Client: The target is a DUF3599 family protein from Clostridium, possibly just one domain of it: MKHNDKLVITRTSTVKDPATHIVKPVTETFPSTGFYSCRLGRANGSLVQMSPQGTFIQQLKLYVPDVNANVKAGDIATINGTTRYIVSNPYKPNNHHIEADVTYKEEV

The starting antibody Fv, numbered sequentially along each chain, is: VH: EVQLVESGGGLVQPGGSLRLSCAASGFTFDDSYMNWVRQAPGKGLEWVGFIRDKDNGGTTEYSTSVKGRFTISRDNSKNTLYLQMNSLRAEDTAVYYCARQDYKGYLDFWGQGTLVTVSS VL: DIQMTQSPSSLSASVGDRVTITCRASSSMGMPHWYQQKPGKAPKLLIYDASNLESGVPSRFSGSGSGTDYTLTISSLQPEDFATYYCQQFKRNRWTFGQGTKLEIK

Co-folded model of the target and the binder:
Amino acid sequence: MKHNDKLVITRTSTVKDPATHIVKPVTETFPSTGFYSCRLGRANGSLVQMSPQGTFIQQLKLYVPDVNANVKAGDIATINGTTRYIVSNPYKPNNHHIEADVTYKEEV
Amino acid sequence: EVQLVESGGGLVQPGGSLRLSCAASGFTFDDSYMNWVRQAPGKGLEWVGFIRDKDNGGTTEYSTSVKGRFTISRDNSKNTLYLQMNSLRAEDTAVYYCARQDYKGYLDFWGQGTLVTVSS
Amino acid sequence: DIQMTQSPSSLSASVGDRVTITCRASSSMGMPHWYQQKPGKAPKLLIYDASNLESGVPSRFSGSGSGTDYTLTISSLQPEDFATYYCQQFKRNRWTFGQGTKLEIK
Repeated sequence: MKHNDKLVITRTSTVKDPATHIVKPVTETFPSTGFYSCRLGRANGSLVQMSPQGTFIQQLKLYVPDVNANVKAGDIATINGTTRYIVSNPYKPNNHHIEADVTYKEEV
Repeated sequence: EVQLVESGGGLVQPGGSLRLSCAASGFTFDDSYMNWVRQAPGKGLEWVGFIRDKDNGGTTEYSTSVKGRFTISRDNSKNTLYLQMNSLRAEDTAVYYCARQDYKGYLDFWGQGTLVTVSS
Repeated sequence: DIQMTQSPSSLSASVGDRVTITCRASSSMGMPHWYQQKPGKAPKLLIYDASNLESGVPSRFSGSGSGTDYTLTISSLQPEDFATYYCQQFKRNRWTFGQGTKLEIK
């Protein structure tokens, strides 16, 4: 299975300045330079449903060959510098690679 | 260091054709989406189109204003992006920029631009 | 078609002023990017994904918003901030720029 897609992970957290006690958002990207190779697959179709408010929801499976890739639930996965997905349920089958669920939402 | 240098701009009559080039260096060109963005004199930025990276088949997307008239291509062996413009109109008069798309999803490096003037 | 409208289209302000520029779309946006363009120069990225400051960009620039409305704020205007500002988003395999906001010194 080819992994032709390019993944960048963006993670936002907060830090507290020890001198001022001000909490500020901090954004990290992984990898720090470049990208992880990846693939998006479909387990049981691409479209979940339209909600009553007209929200388009697409859920896909993300495959990352690098088992050491820094991927966590709640991360933003940017695929090929275009589509942004929310990551959930990352896990490492047989410690070989990473699989995760990713969700795209669009209000129409 | 990343460099993008556009060339091939000039004066052309309505209905004419022109090919722009963008020479890239300082990064792995094959792995980047590449974009054309134009700006008419005194006007705002208008996205023209992009071409996907090698692994995504080098396929293209265009704005509706140019689809069917303009063709974006790339030569990965020469690290060069092209814009073939056909059936040119006065409203195509603009500075044309090439821009690299970062993997985080924004246009992080831009060339200096090349001016295309479509006038009789 | 996705349309993005910036407000105001132009603005005069004095050094030291707080300036706010709005980007609005007819339907929910992804997290837009903000660019600065000075006369005769190519645009420069300021903010990506609505609120993340690009490296080397002064901290007086900030971005916020959600849904259909996003803002760029300059907390204390400096002479070098005289420029045109653009929001940009990606949707349906297309990039779209707002029409721009020209910031002039009063």

Consultant: All structures and binding outcomes here are computational predictions, and none has been measured.

Client: The first design pairs heavy Y33->R with heavy D55->S. Y33 rests against target N80 and T82, while D55 contacts target N4 and forms a salt bridge with K6. Which direction does affinity move?

Consultant: Sharply downward, in the prediction, with no reliable binding arrangement. Losing either the aromatic surface or the charge pair could be responsible.

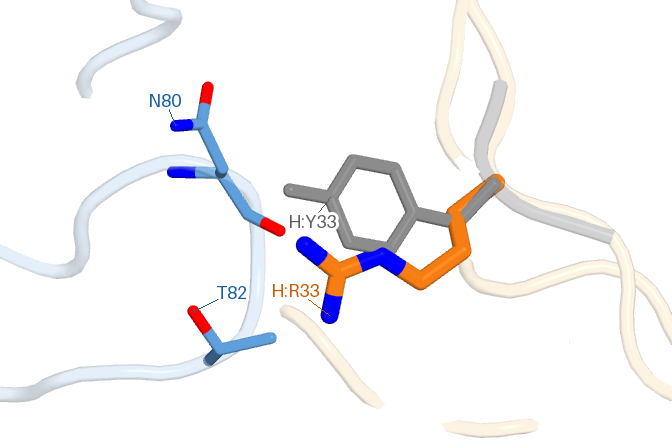
Heavy Y33->R overlaid on the template's pose near target N80 and T82, with the old side chain gray, the new one orange and target residues blue. Dashes in these pictures mark polar contacts in a single prediction; some don't hold up in repeat predictions, and the text doesn't count them.

Client: Take heavy Y33->P with light F90->Y. Both original rings lie against target T82. Does this design retain less affinity than the template, our best so far?

Consultant: Yes, far less is predicted, and its placement is uncertain. Proline may distort CDR-H1, or the added hydroxyl may fit poorly; the effects cannot be separated.

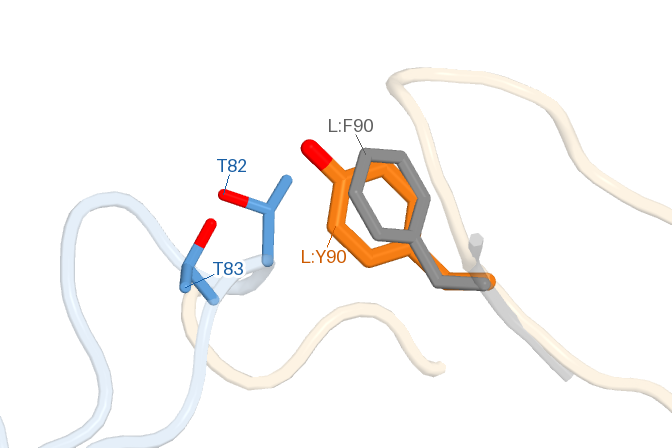
Light F90->Y overlaid on the template's pose near target T82 and T83.

Client: Light W95, in CDR-L3, only grazes target G81. How does W95->L change affinity?

Consultant: It probably lowers it greatly, and no dependable pose emerges. So faint a contact doesn't explain that, though the large ring may support neighboring loops.

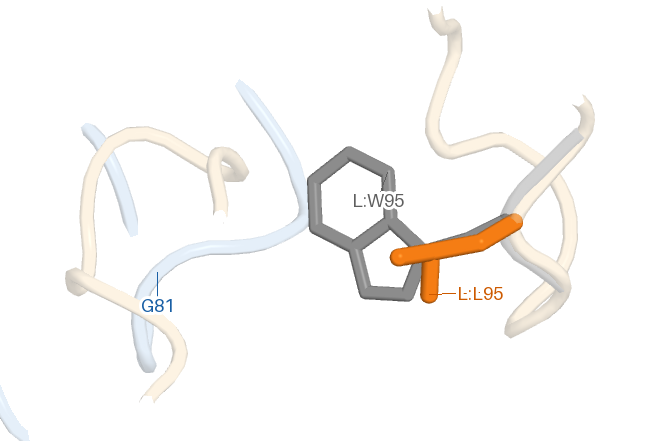
Light W95->L overlaid on the template's pose near target G81.

Client: Heavy N56 hydrogen-bonds to target N80. Which way does N56->E move affinity?

Consultant: The prediction drops steeply, leaving the docking unresolved. Glutamate is longer, cannot donate a hydrogen bond, and may be repelled by nearby target D5.

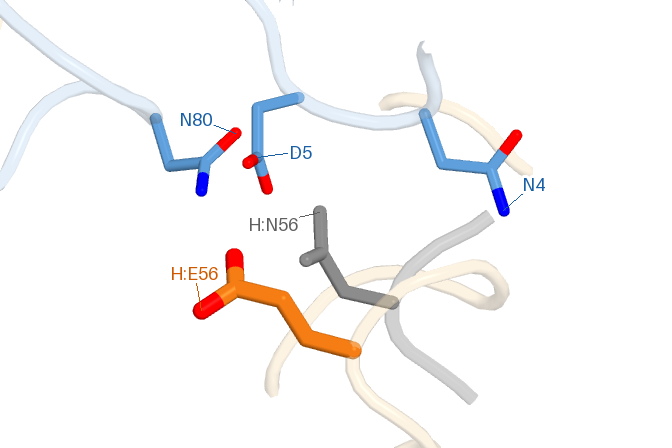
Heavy N56->E with target N4, D5 and N80.

Client: Light D49 forms a salt bridge with target R84. Does D49->Y retain less affinity?

Consultant: Yes, much less is expected, with no trustworthy pose. A bulky neutral ring presumably suits this polar spot worse than a short carboxylate.

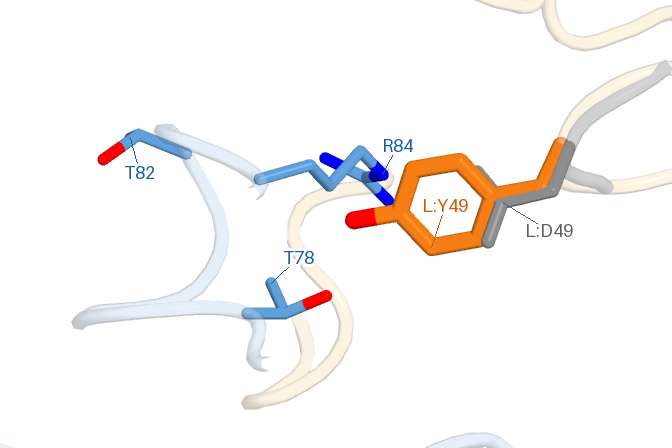
Light D49->Y overlaid on the template's pose near target T78, T82 and R84.

Client: Heavy Y103 sits against target K6, G34 and F35, and light K91 pairs with target E106. What do heavy Y103->F and light K91->G do together?

Consultant: They probably raise affinity, and both enter the template. The pose shifts: F103 contacts target V8, G34 and F35 and bonds backbone to backbone with G81, while G91 just brushes target Y104. Light M31 gains target T10 and R84, and heavy D55 loses its bridge to target K6. A greasier ring or a more flexible loop may permit this reseating, but neither mutation is isolated.

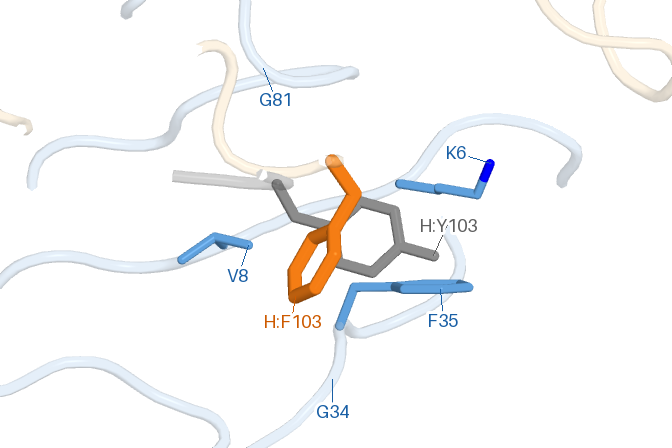
Heavy Y103->F with target K6, V8, G34, F35 and G81.

Client: Light S27 skims target Y104, K105 and E106. Where does S27->F take affinity?

Consultant: Nowhere much; the prediction stays put, as does the template. The ring leans on target E106, a charged surface that likely offers little hydrophobic reward.

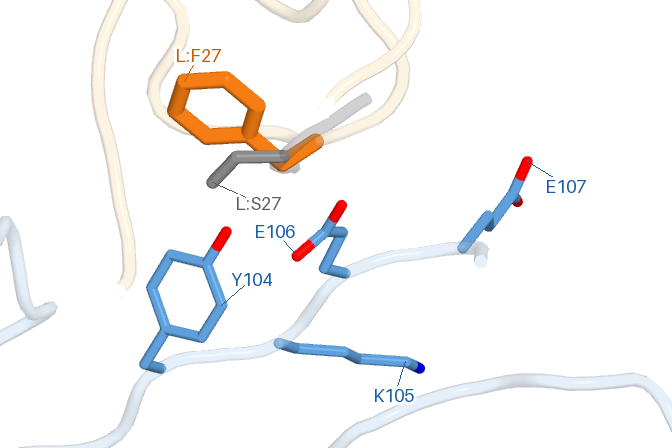
Light S27->F with target Y104, K105, E106 and E107.

Client: Light G91 has only that faint contact with target Y104. Does G91->D retain less affinity?

Consultant: Yes, less is predicted, although aspartate lies against Y104 and hydrogen-bonds to it. Glycine's backbone freedom may be worth more than those contacts.

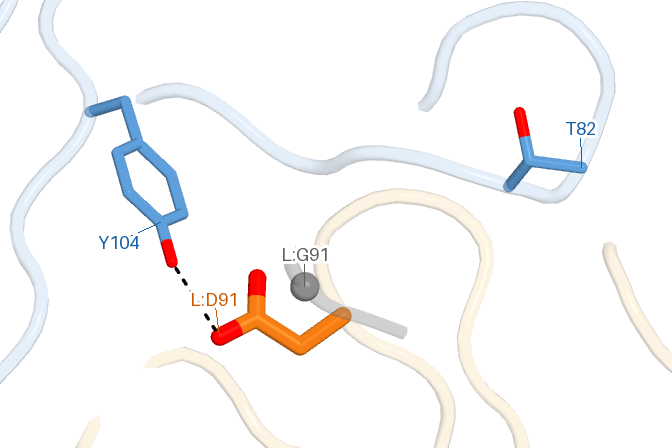
Light G91->D with target T82 and Y104.

Client: Heavy N56 now lightly touches target N4, D5 and N80, and heavy K104 grazes target T29 and G81. How does N56->Y with K104->E change affinity?

Consultant: It probably lowers it severely, with no convincing pose. Added bulk or reversed charge could be responsible, and such marginal contacts don't tell us which.

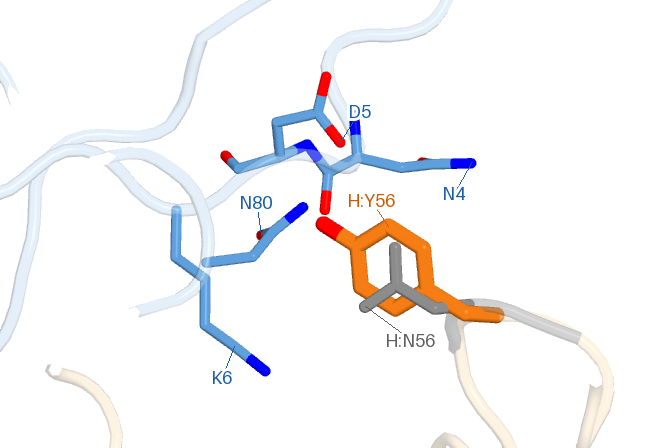
Heavy N56->Y overlaid on the template's pose near target N4, D5, K6 and N80.

Client: Back to light S27, at the edge of target Y104 through E106. Which direction does S27->E go?

Consultant: Far downward in predicted affinity, and the docking becomes uncertain. Since phenylalanine is tolerated, repulsion from target E106 and E107 is a likelier cause than size.

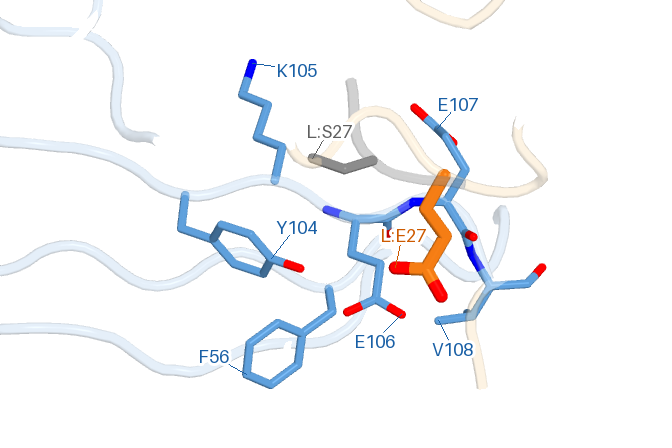
Light S27->E overlaid on the template's pose near target Y104, K105, E106 and E107.

Client: Light F90 rests on target T82. Does F90->N retain less affinity?

Consultant: No, it is predicted to hold more, and joins the template. Asparagine hydrogen-bonds to target R84 and the G81 backbone, apparently satisfying polar groups that a phenyl ring cannot. Light framework R18 also gains a salt bridge to target D17, though it approaches the like-charged K24.

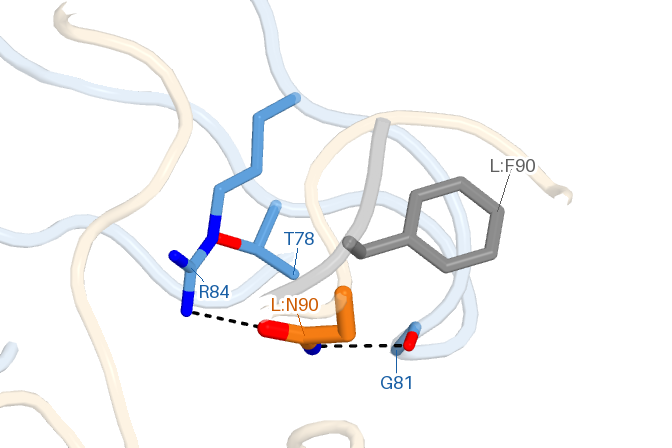
Light F90->N with target T78, G81 and R84, the old binder overlaid on the new pose.

Client: Heavy K104 now lies against target V8. How does K104->H change affinity?

Consultant: It probably raises it, so H104 is carried forward. The V8 contact remains, and a compact, mostly neutral ring may suit valine better. Light M29 gains target I76 and a backbone hydrogen bond to R84, while light D49 trades its R84 bridge for a hydrogen bond to target T29. The benefit may therefore be partly indirect.

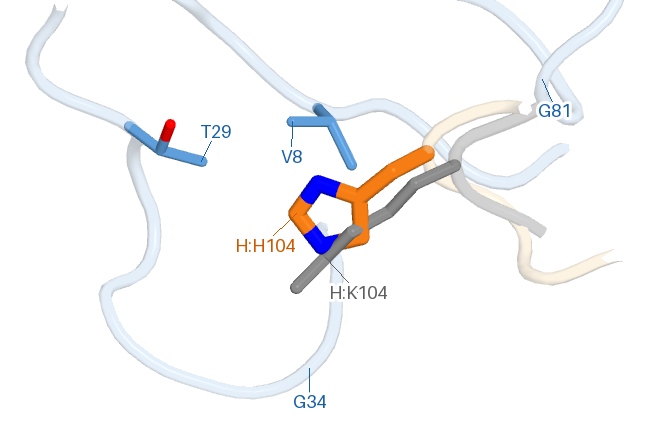
Heavy K104->H with target V8, T29, G34 and G81.

Client: Light S51 nestles against target V26 and T27, hydrogen-bonding to the T27 backbone. Which way does S51->A move affinity?

Consultant: Downward, by prediction. Alanine scarcely reaches T27, and light R18 loses its bridge to target D17. The hydroxyl seems to secure CDR-L2 against this strand.

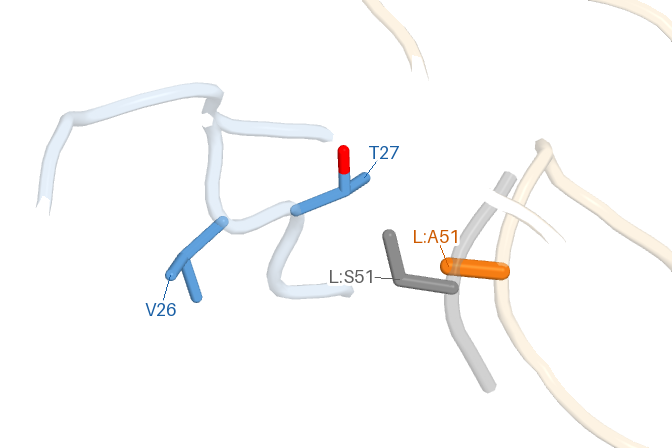
Light S51->A with target V26 and T27.

Client: Light R92 leans on target Y104. Does R92->K retain less affinity?

Consultant: No, about the same is predicted, and the template keeps arginine. Lysine preserves that contact and adds a salt bridge to target E106, perhaps too exposed to water to matter.

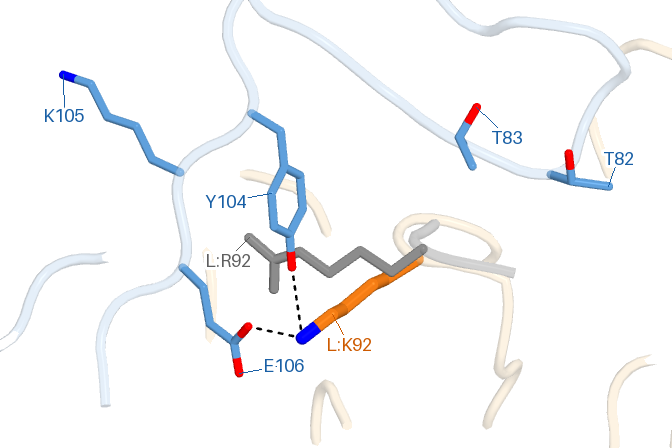
Light R92->K with target T82, T83, Y104, K105 and E106.

Client: Consider light S51->Y with light N93->S. S51 has that bond to target T27, and N93 hydrogen-bonds to target T82 through both backbone and side chain. How does affinity change?

Consultant: It probably falls a long way. Tyrosine contacts target P25 and V26 but loses the T27 bond, and S93 keeps only the backbone bond to T82. The first loss echoes S51->A, though either mutation could contribute.

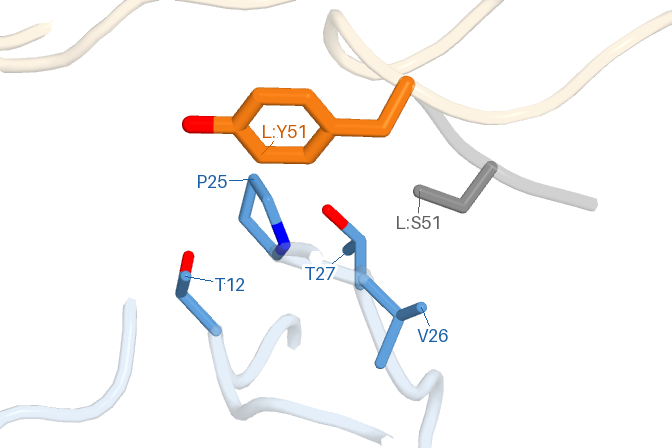
Light S51->Y with target T12, P25, V26 and T27.

Client: Light G91 now just brushes target T82 and T83. Where does G91->R take affinity?

Consultant: Downward, in the prediction. Arginine reaches target Y104, K105 and E106, but light N90 loses its bond to target R84. With both charges faring worse than glycine, this loop plausibly needs room or flexibility.

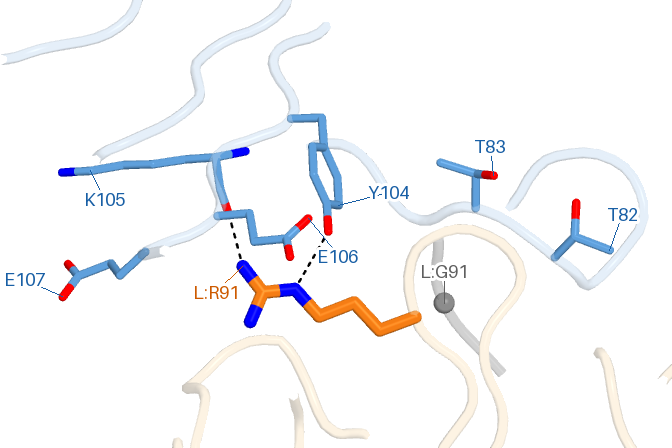
Light G91->R with target T82, T83, Y104, K105, E106 and E107.

Client: Heavy F50 sits against target T82, and heavy Q101 hydrogen-bonds to the target N80 backbone. Does F50->S with Q101->W retain less affinity?

Consultant: Yes, far less is expected. Serine makes no lasting contact, while tryptophan covers target G81 and T82 and bonds to the G81 backbone. Heavy Y33 loses T82, suggesting a disrupted aromatic cradle, though neither mutation can be singled out.

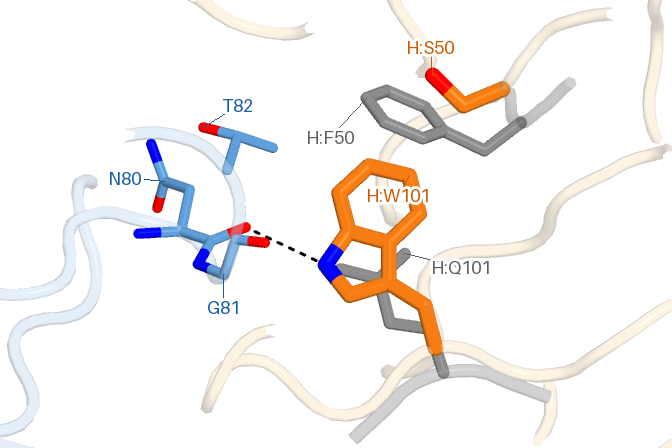
Heavy Q101->W and F50->S with target N80, G81 and T82.

Client: Light D49 contacts target T10 and hydrogen-bonds to T29. How does D49->S change affinity?

Consultant: It probably lowers it. Both contacts give way to a backbone hydrogen bond with target T27. Since tyrosine also fares poorly, aspartate's reach and charge seem to fit this site.

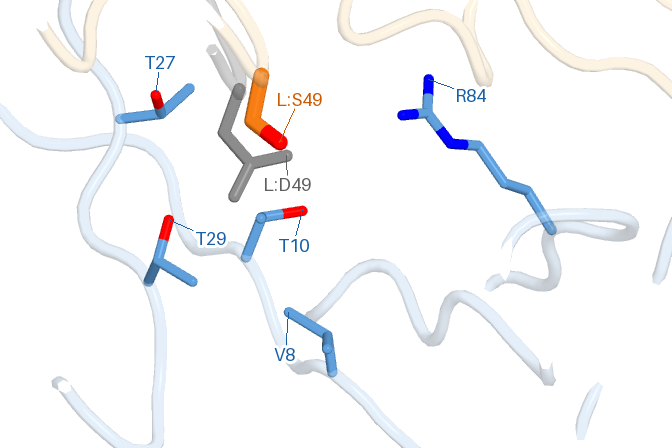
Light D49->S with target V8, T10, T27, T29 and R84.

Client: Which design is best overall?

Consultant: The one carrying heavy Y103->F and K104->H with light F90->N and K91->G. It has a confidently modelled interface and is predicted to bind far better than the start: VH: EVQLVESGGGLVQPGGSLRLSCAASGFTFDDSYMNWVRQAPGKGLEWVGFIRDKDNGGTTEYSTSVKGRFTISRDNSKNTLYLQMNSLRAEDTAVYYCARQDFHGYLDFWGQGTLVTVSS VL: DIQMTQSPSSLSASVGDRVTITCRASSSMGMPHWYQQKPGKAPKLLIYDASNLESGVPSRFSGSGSGTDYTLTISSLQPEDFATYYCQQNGRNRWTFGQGTKLEIK

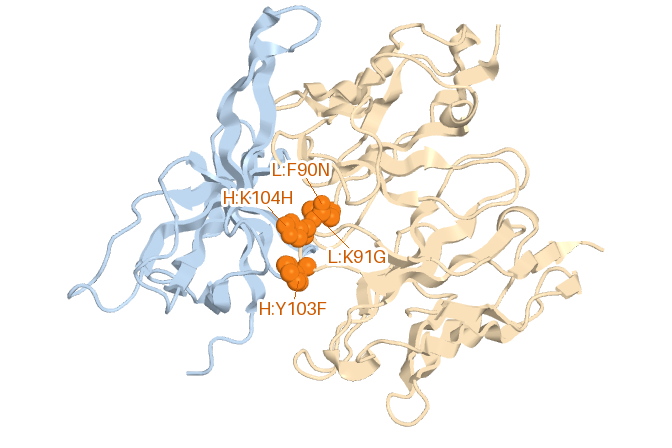
The final complex, target pale blue and binder pale orange, with side chains that differ from the start as orange spheres.

Client: What does this target want from a binder?

Consultant: The predictions favor a close hold on target N80 through R84, with aromatics at heavy 33 and 50, glutamine at heavy 101, and asparagines at light 90 and 93. Beside target V8 they favor phenylalanine at heavy 103 and histidine at heavy 104. Light M29 and M31 add flexible hydrophobic contacts around target R84, and short polar side chains, light D49 and S51, suit target T29 and T27. Single mutations directly support light D49, S51 and N90 and heavy H104; the others rest on modelled contacts or paired changes.

The predictions also favor keeping light G91 and W95, despite their faint contacts. They argue against glutamate at light 27 or heavy 56, tyrosine at light 49, and removing the light 51 hydroxyl. Extra contacts around target Y104 and E106 bring no predicted gain.